# Reading a nanobody interface on ribosomal protein uL18

Let's start with an arginine. It stands on a helix of the target, next to a leucine, and it carries a full positive charge into a site that is otherwise a mixture of greasy patches and lysines. Any binder that lands here has to deal with it.

The target is the large ribosomal subunit protein uL18 from Archaea, possibly one domain of it; in the ribosome, this protein binds 5S ribosomal RNA.

Target sequence: MKKTKTRISYHRKKSGKTNYKKRLALLKSQKDRLTIRRSNKYVMLQIIKYEPAGDKVLVSVSSSVLLRLGWKYSCKNIPACYLTGLLFGKTASEKKLKEAVLDLGLQTPIKGSRLYATLKGVVDSGLKVPCSEEVFPNEERITGKHISEKILKDFESIKTKITK

The binder is a nanobody, numbered sequentially along the chain shown.

Starting binder: QVQLVEYGGGSVQAGGYLRLSCVASGSDDIFLEMGWYRQAPGKERELVASILMFGSPKYADSVKGRFTISRDNAKNTVYLQMNSLKPEDTAVYYCAAMSLSGRGWDYWGQGTQVTVSS

Modelled complex:
Amino acid sequence: MKKTKTRISYHRKKSGKTNYKKRLALLKSQKDRLTIRRSNKYVMLQIIKYEPAGDKVLVSVSSSVLLRLGWKYSCKNIPACYLTGLLFGKTASEKKLKEAVLDLGLQTPIKGSRLYATLKGVVDSGLKVPCSEEVFPNEERITGKHISEKILKDFESIKTKITK
Amino acid sequence: QVQLVEYGGGSVQAGGYLRLSCVASGSDDIFLEMGWYRQAPGKERELVASILMFGSPKYADSVKGRFTISRDNAKNTVYLQMNSLKPEDTAVYYCAAMSLSGRGWDYWGQGTQVTVSS
């Protein structure tokens, strides 16, 4: 019987140690954390305040609300993720939240991904979230122009509703 | 625990006016949409007016031009100014709110009676 799976300790140990250091630094900073989570159909953003008795959610927004605003496409494609991030940041601003630190947990997102499209929307809203601008998708992908002119038009309509 | 409480109901003569307000308490949340439904005896509950957190009011055809909805996000309050009231506006008026993480009208008030006599 071969032991091909039992002793992959180097990769797991290194990943675990790296995530532990990041998590400890986030907790020591005592800054609010921005989380971005995906489900089958939606993306959910939250700002979370750490408290000893349990984390407190300060802001929570789901991309499902885009349907109420007239969005008729996937609520987890790149344009939807950006619009949800934009709405989230506007909501955080109305609650007087000015900054947050991105907490990806164990995720390792790729440049130009849906996660970074979401983050771009948050940053464009004016919420301060430290990040490199090189990770964001280009404008054509964010607006959905690469998909169709119909998506681009609807994207701009909803963006205008959020930013007014 | 979020609670919606309606104020401003009462009895008026046809042609009169009333102003309803609904205060959301128990949460600091900002709602995506707040609105008013009404239900007359023996009828189904119907949307009267609603308004998004960005503005953009919507009205039932039966109240357009007579009713005006507005909201104050800082106070988590929605208002309904009802002008040129008619007997057919007689109903229980319910406040409703939709959260930013939900999928529909998540919260409802207990209702306030509006009676318009001819």

Everything here, structures and outcomes alike, is computed rather than measured, and real binding may differ.

That arginine is the target's R68. In the starting model, the binder's E33, in CDR1, forms a salt bridge with it, while L32 and M98 lie against it. The binder's K58 sits close by with the same charge, which is a small liability. Around this centre, D29 pairs with the target's K95, and I30 rests on E94 and K95. From CDR2, L52 covers L69, and F54 reaches L69, L87, K161 and I162. CDR3 runs along a target strand: L100 touches V61 and T91 and shares a backbone-to-backbone hydrogen bond with S62, S101 touches M44 and S60, and the backbone of G102 hydrogen-bonds to S64.

We now change residues and ask each time what the template, our best design so far, gains or loses.

## I30→V, L52→E and R103→P

The first design changes all three loops. In the template, I30 rests on the target's E94 and K95, L52 covers L69, and R103 only grazes Y42 and S64.

In the I30→V, L52→E, R103→P variant, the interaction with the target is predicted to be greatly weakened. The template stays as it was. The model settles on no reliable placement, so there are no new contacts to read. One plausible contributor is L52→E, which puts a charge where a nonpolar side chain had met a leucine, but the three substitutions are not separated.

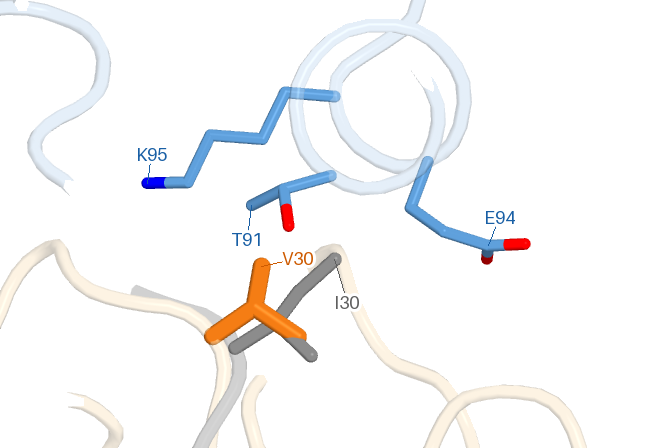
Close-up of I30→V with target residues T91, E94 and K95; the old side chain is gray, the new one orange and the target blue. These views use one predicted model apiece and draw its polar contacts as dashes; the description keeps to bonds found in a majority of the models.

## F54→W

Now a single substitution in CDR2. F54 touches L69, L87, K161 and I162, so it meets both greasy side chains and a lysine. Tryptophan keeps the aromatic character and adds bulk.

F54→W appears detrimental to binding in the prediction, and the template is retained. The new side chain has no dependable position in the model. Since tryptophan is still aromatic and largely nonpolar, its larger size is the likeliest problem.

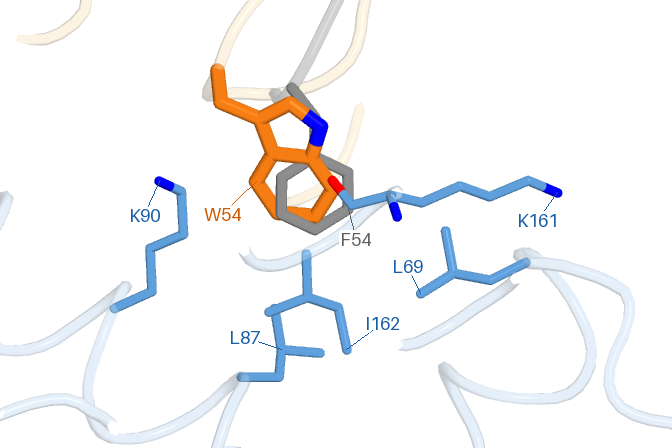
Close-up of F54→W with target residues L69, L87, K90, K161 and I162.

## D28→Y and F54→L

The same phenylalanine is changed again, this time to a smaller, non-aromatic residue, together with D28→Y in CDR1. D28 lies at the edge of the interface, only brushing the target's K95. F54 has the contacts we have just seen.

Shown here is the binder carrying D28→Y and F54→L, which is predicted to underperform the template in binding the target. We keep the template. Neither new side chain can be placed with confidence. Leucine is greasy but lacks the aromatic ring, which may matter beside lysines; the paired change at 28 prevents a firm assignment.

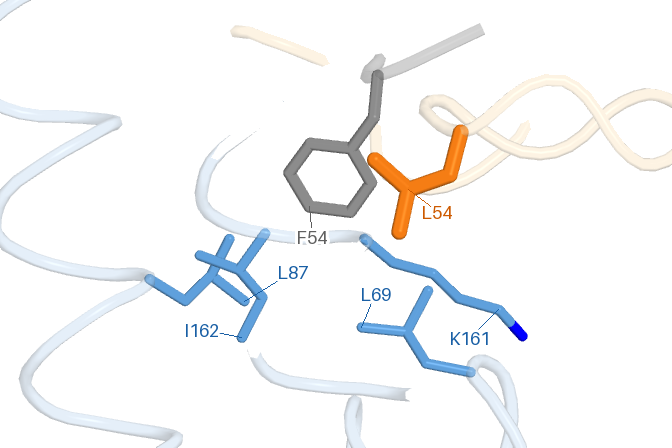
Close-up of F54→L with target residues L69, L87, K161 and I162.

## D28→T and G104→D

Position 28 returns, now as threonine, and G104 in CDR3 becomes aspartate. D28 still only brushes K95, and G104 has no lasting contact with the target.

In the D28→T, G104→D variant, the interaction with the target is predicted to be strengthened. Both substitutions go into the template. T28 now makes a hydrogen bond to K95 through its backbone, whereas D104 shows no steady contact in this model. The new hydrogen bond may help, but the two changes arrive together and the contacts leave the role of D104 open.

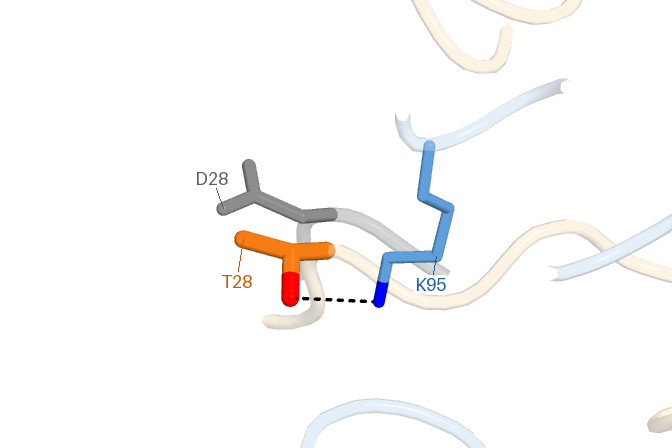
Close-up of D28→T with target residue K95.

## I30→F, S56→D and P57→T

Here CDR1 and CDR2 change together. I30 rests on E94 and K95, while S56 and P57 have no steady partner on the target.

I30→F, together with S56→D and P57→T, appears beneficial to binding in the prediction, and all three are carried forward. F30 keeps the same two neighbours, E94 and K95. D56 forms salt bridges with the target's K161 and K164, and T57 remains without a steady contact. An acid facing two lysines is a sensible charge match and a likely contributor, though the trio is not separated.

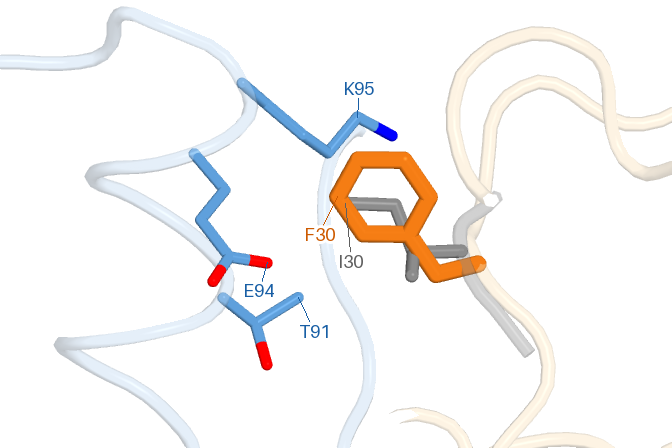
Close-up of I30→F with target residues T91, E94 and K95.

## E33→D, S99→P and L100→E

This design returns to R68. E33 holds it in a salt bridge. S99 makes only slight contact with V65. L100 touches V61 and T91 and has its backbone hydrogen bond with S62.

Shown here is the binder carrying E33→D, S99→P and L100→E, which is predicted to fall far short of the template in binding the target. The template does not change. No trustworthy arrangement emerges for any of the three new residues. Aspartate keeps the charge of glutamate on a shorter side chain, so the more obvious mismatch is the charged L100→E beside a valine; even so, the blame cannot be divided.

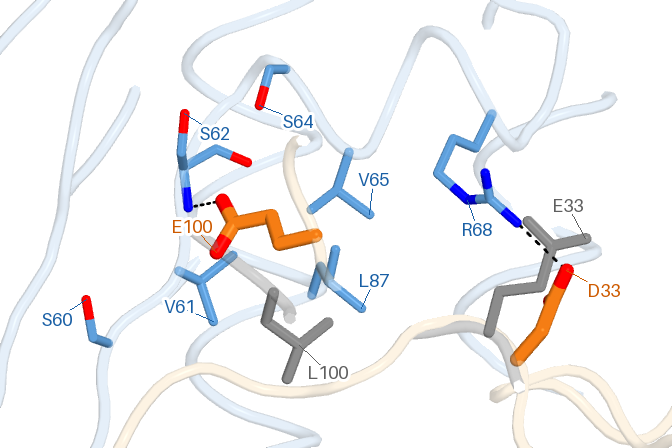
Close-up of L100→E and E33→D with target residues S60, V61, S62, S64, V65, R68 and L87.

## L100→I, S101→F and D104→L

CDR3 takes three substitutions. L100 has the contacts just described, and S101 touches M44 and S60. In the current template, D104 also forms a salt bridge with R68, so that position now has a clear partner.

In the L100→I, S101→F, D104→L variant, the interaction with the target is predicted to be greatly weakened. We go back to the template. The modelled loop has no settled position from which to read contacts. D104→L removes a negative charge facing an arginine, which is one likely cost among three changes made at once.

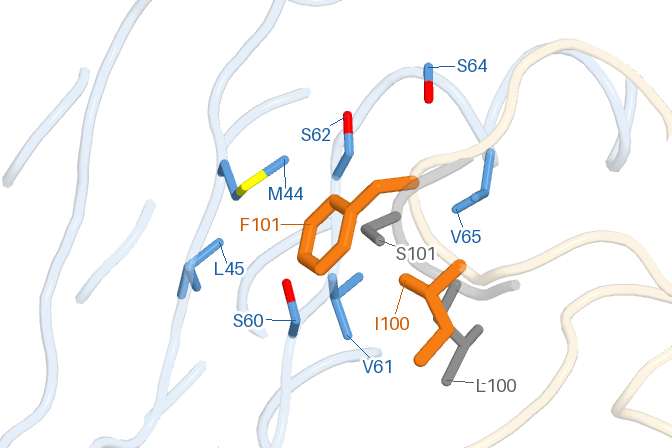
Close-up of L100→I and S101→F, the variant laid onto the earlier design's pose, with target residues M44, L45, S60, V61, S62, S64 and V65.

## S101→T

Now a single, small substitution. S101 touches M44 and S60 on the target's strands, and threonine adds one methyl group while keeping the hydroxyl.

S101→T appears beneficial to binding in the prediction, and it joins the template. T101 still meets M44 and S60 and now reaches V61 and S62 as well. Elsewhere, D56 loses its salt bridge with K161 but keeps the one with K164. The extra methyl offers a little more nonpolar surface, which probably explains the wider contact.

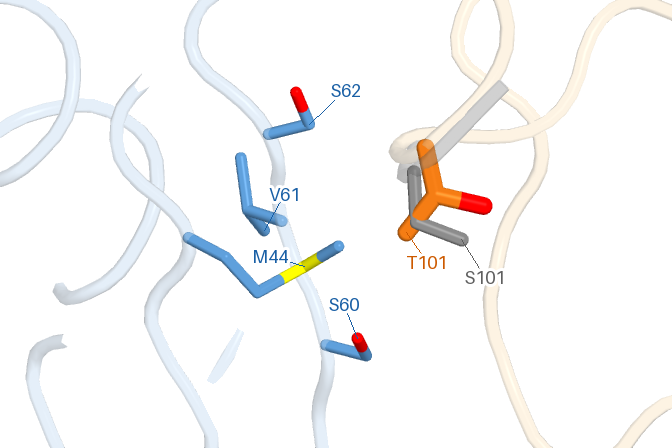
Close-up of S101→T with target residues M44, S60, V61 and S62.

## L52→F and F54→L

This design places an aromatic residue at 52 and removes the one at 54. L52 covers L69. F54 now spans L69, L87, K90, K161 and I162.

Shown here is the binder carrying L52→F and F54→L, which is predicted to do far worse than the template in binding the target. The template stands. Neither side chain is placed reliably. Both residues remain nonpolar, so greasiness alone does not seem to be enough; size and shape at these neighbouring positions probably matter.

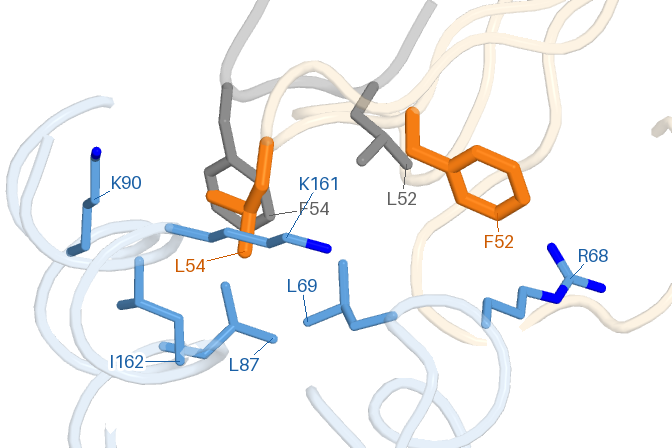
Close-up of F54→L and L52→F with target residues R68, L69, L87, K90, K161 and I162.

## L32→F and M98→V

Two residues beside the target's R68 change together. L32 and M98 each touch V65 and R68.

In the L32→F, M98→V variant, the interaction with the target is predicted to be preserved. With no clear gain, the template is left alone. F32 keeps V65 and R68 and adds L69 and L87, while V98 keeps R68 but loses V65. T101 gains a backbone hydrogen bond to S64, and R103 now touches L67. The larger side chain at 32 may offset the smaller one at 98.

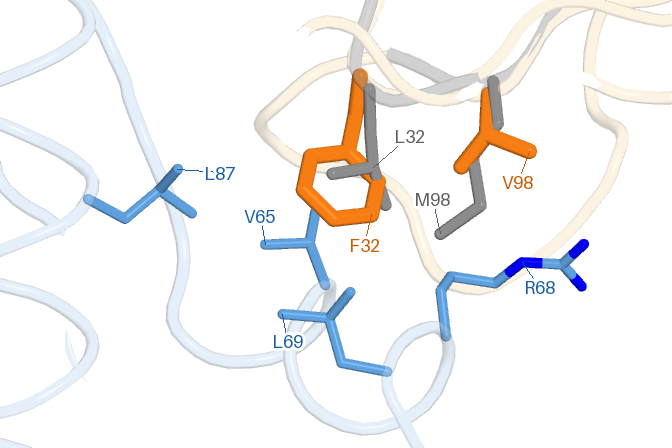
Close-up of L32→F and M98→V with target residues V65, R68, L69 and L87.

## L32→F, L52→D and R103→P

Phenylalanine at 32 appears again, with two new companions. L32 touches V65 and R68, L52 covers L69, and R103 touches Y42.

L32→F, combined with L52→D and R103→P, appears detrimental to binding in the prediction. None of the three is carried forward. This time the contacts can be read. F32 touches V65, R68 and L69; D52 forms a salt bridge with K161; P103 moves to S64. M53 gains L87, and D56 exchanges its K164 salt bridge for one with K161. Against that, M98 loses V65, T101 loses V61, and K58 again sits near R68 with the same charge. The lost nonpolar contacts may outweigh the new charge pair.

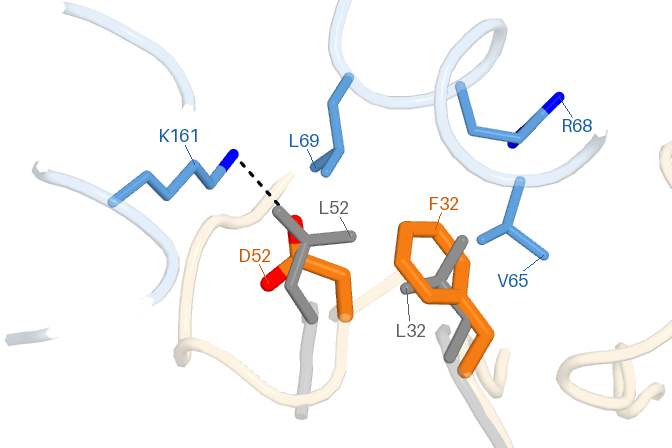
Close-up of L32→F and L52→D with target residues V65, R68, L69 and K161.

## L32→P

Position 32 is now tested alone. L32 touches the target's V65 and R68, and proline replaces its flexible side chain with a ring tied to the backbone.

Shown here is the binder carrying L32→P, which is predicted to bind the target far less well than the template. The leucine stays. The model gives no dependable position for P32. Proline restricts the backbone, so it may disturb the loop as well as remove the leucine side chain.

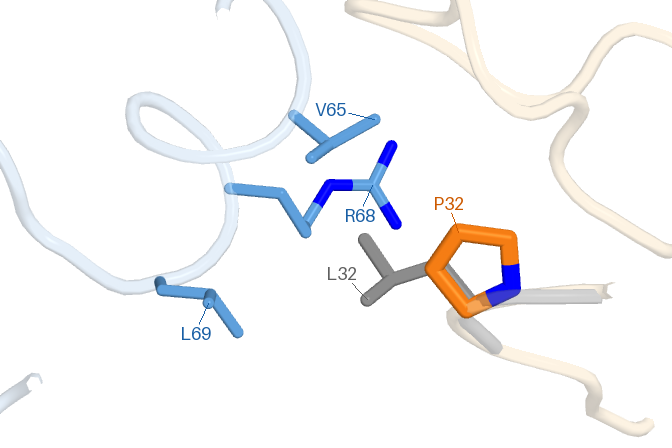
Close-up of L32→P, the variant laid onto the earlier design's pose, with target residues V65, R68 and L69.

## F54→Y and S99→I

Tyrosine is a close relative of phenylalanine, with one added hydroxyl. F54 spans L69, L87, K90, K161 and I162, while S99 just reaches V65.

In the F54→Y, S99→I variant, the interaction with the target is predicted to be greatly weakened. The template is unchanged. Y54 keeps L87, K161 and I162 but loses L69 and K90; I99 makes the same slight contact with V65 as before. The polar hydroxyl may suit this greasy patch poorly, yet the contacts alone do not explain so large a drop.

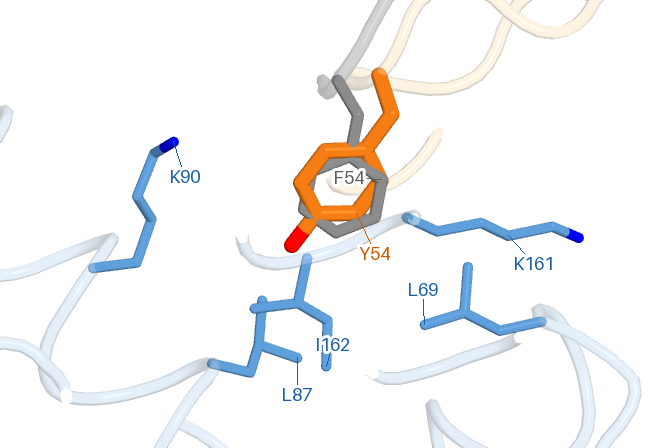
Close-up of F54→Y with target residues L69, L87, K90, K161 and I162.

## L32→I and L52→G

Two leucines change here. L32 touches V65 and R68, and L52 covers L69. Isoleucine is similar in size to leucine but branched differently; glycine has no side chain.

L32→I with L52→G appears strongly detrimental to binding in the prediction, so both leucines remain. No firm contacts can be assigned to either replacement. L52→G removes the side chain that covered L69, a likely loss, although the effect of isoleucine at 32 is not isolated.

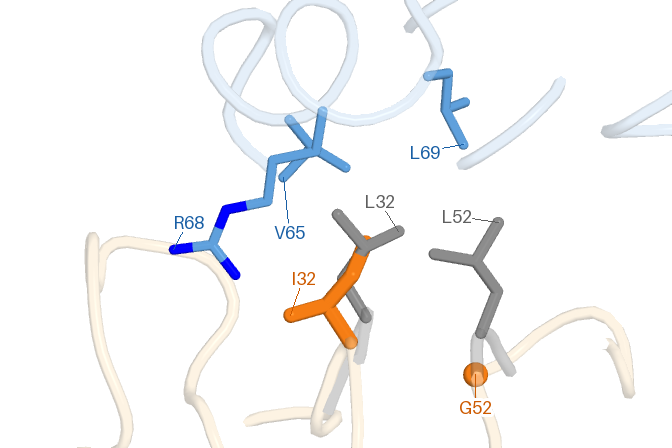
Close-up of L32→I and L52→G with target residues V65, R68 and L69.

## L100→M

L100 is now changed by itself. In the current template it touches V61 and keeps its backbone-to-backbone hydrogen bond with S62.

Shown here is the binder carrying L100→M, which is predicted to match the template in binding the target. The template keeps its leucine. M100 retains V61 and the S62 hydrogen bond and adds L87, but D56 loses its salt bridge with K164. Methionine is also nonpolar and of similar size, which fits the near-equal result.

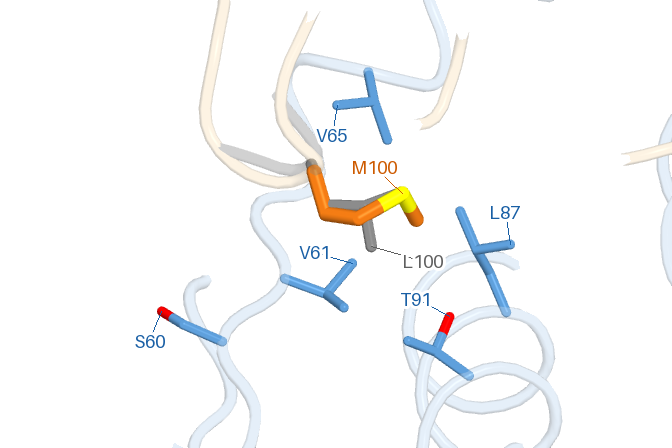
Close-up of L100→M with target residues S60, V61, V65, L87 and T91.

## T28→D, M53→D and F54→Y

This design adds two acids and brings tyrosine back. T28 makes its backbone hydrogen bond to K95, M53 lightly touches L87, T91 and E94, and F54 has its full set of contacts.

In the T28→D, M53→D, F54→Y variant, the interaction with the target is predicted to be greatly weakened. The template is kept. None of the three new residues has a reliable modelled position. An acid at 53 would lie near the target's own E94, a possible repulsion, but the substitutions are not separated.

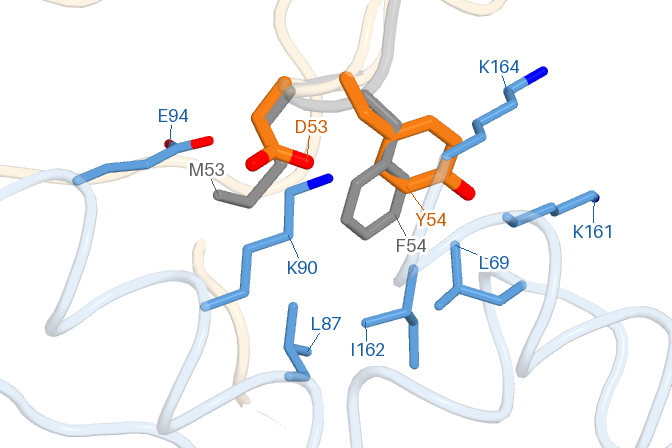
Close-up of F54→Y and M53→D, the variant laid onto the earlier design's pose, with target residues L69, L87, K90, E94, K161, I162 and K164.

## The design we end with

The best design is the template that took its last change at S101→T. It carries T28, F30, D56, T57, T101 and D104, and it is predicted to bind far better than the starting binder.

Final binder: QVQLVEYGGGSVQAGGYLRLSCVASGSTDFFLEMGWYRQAPGKERELVASILMFGDTKYADSVKGRFTISRDNAKNTVYLQMNSLKPEDTAVYYCAAMSLTGRDWDYWGQGTQVTVSS

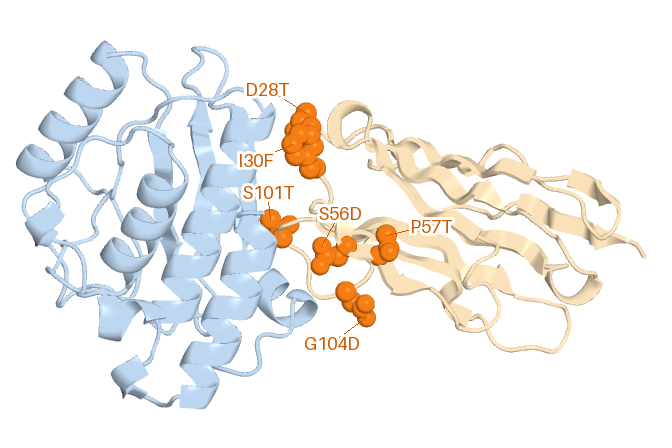
The whole final complex, target pale blue and binder pale orange, with the side chains that differ from the start as orange spheres.

## What this target wants from a binder

The predictions favor a greasy core framed by acids. At 54, phenylalanine is preferred: tryptophan does worse on its own, and leucine and tyrosine appear only in weaker combinations. At 52, keep leucine; glutamate, aspartate, glycine and phenylalanine all sit in losing designs, though never alone. At 32, leucine works and phenylalanine may be tolerated, but proline should be avoided.

Around the core, the target's basic residues call for negative charge. In the final model, E33 and D104 both pair with R68, D29 with K95, and D56 with K164. The designs that introduced D104 and D56 improved, but in company, so their separate shares remain unknown. D29 was never varied. Acids do not help everywhere: the designs with one at 52, 53 or 100 all fell back.

Along the target's strand, threonine at 101 has the clearest support, because it was tested alone. At 100, leucine and methionine are predicted to be equivalent, and both keep the backbone hydrogen bond with S62. G102 adds another backbone hydrogen bond, to S64, and was left untouched. At the edge, threonine at 28 and phenylalanine at 30 belong to improved designs, but neither was isolated. The working advice is to match charge to the lysines and R68, keep the centre nonpolar and well fitted, and change the strand-facing loop gently.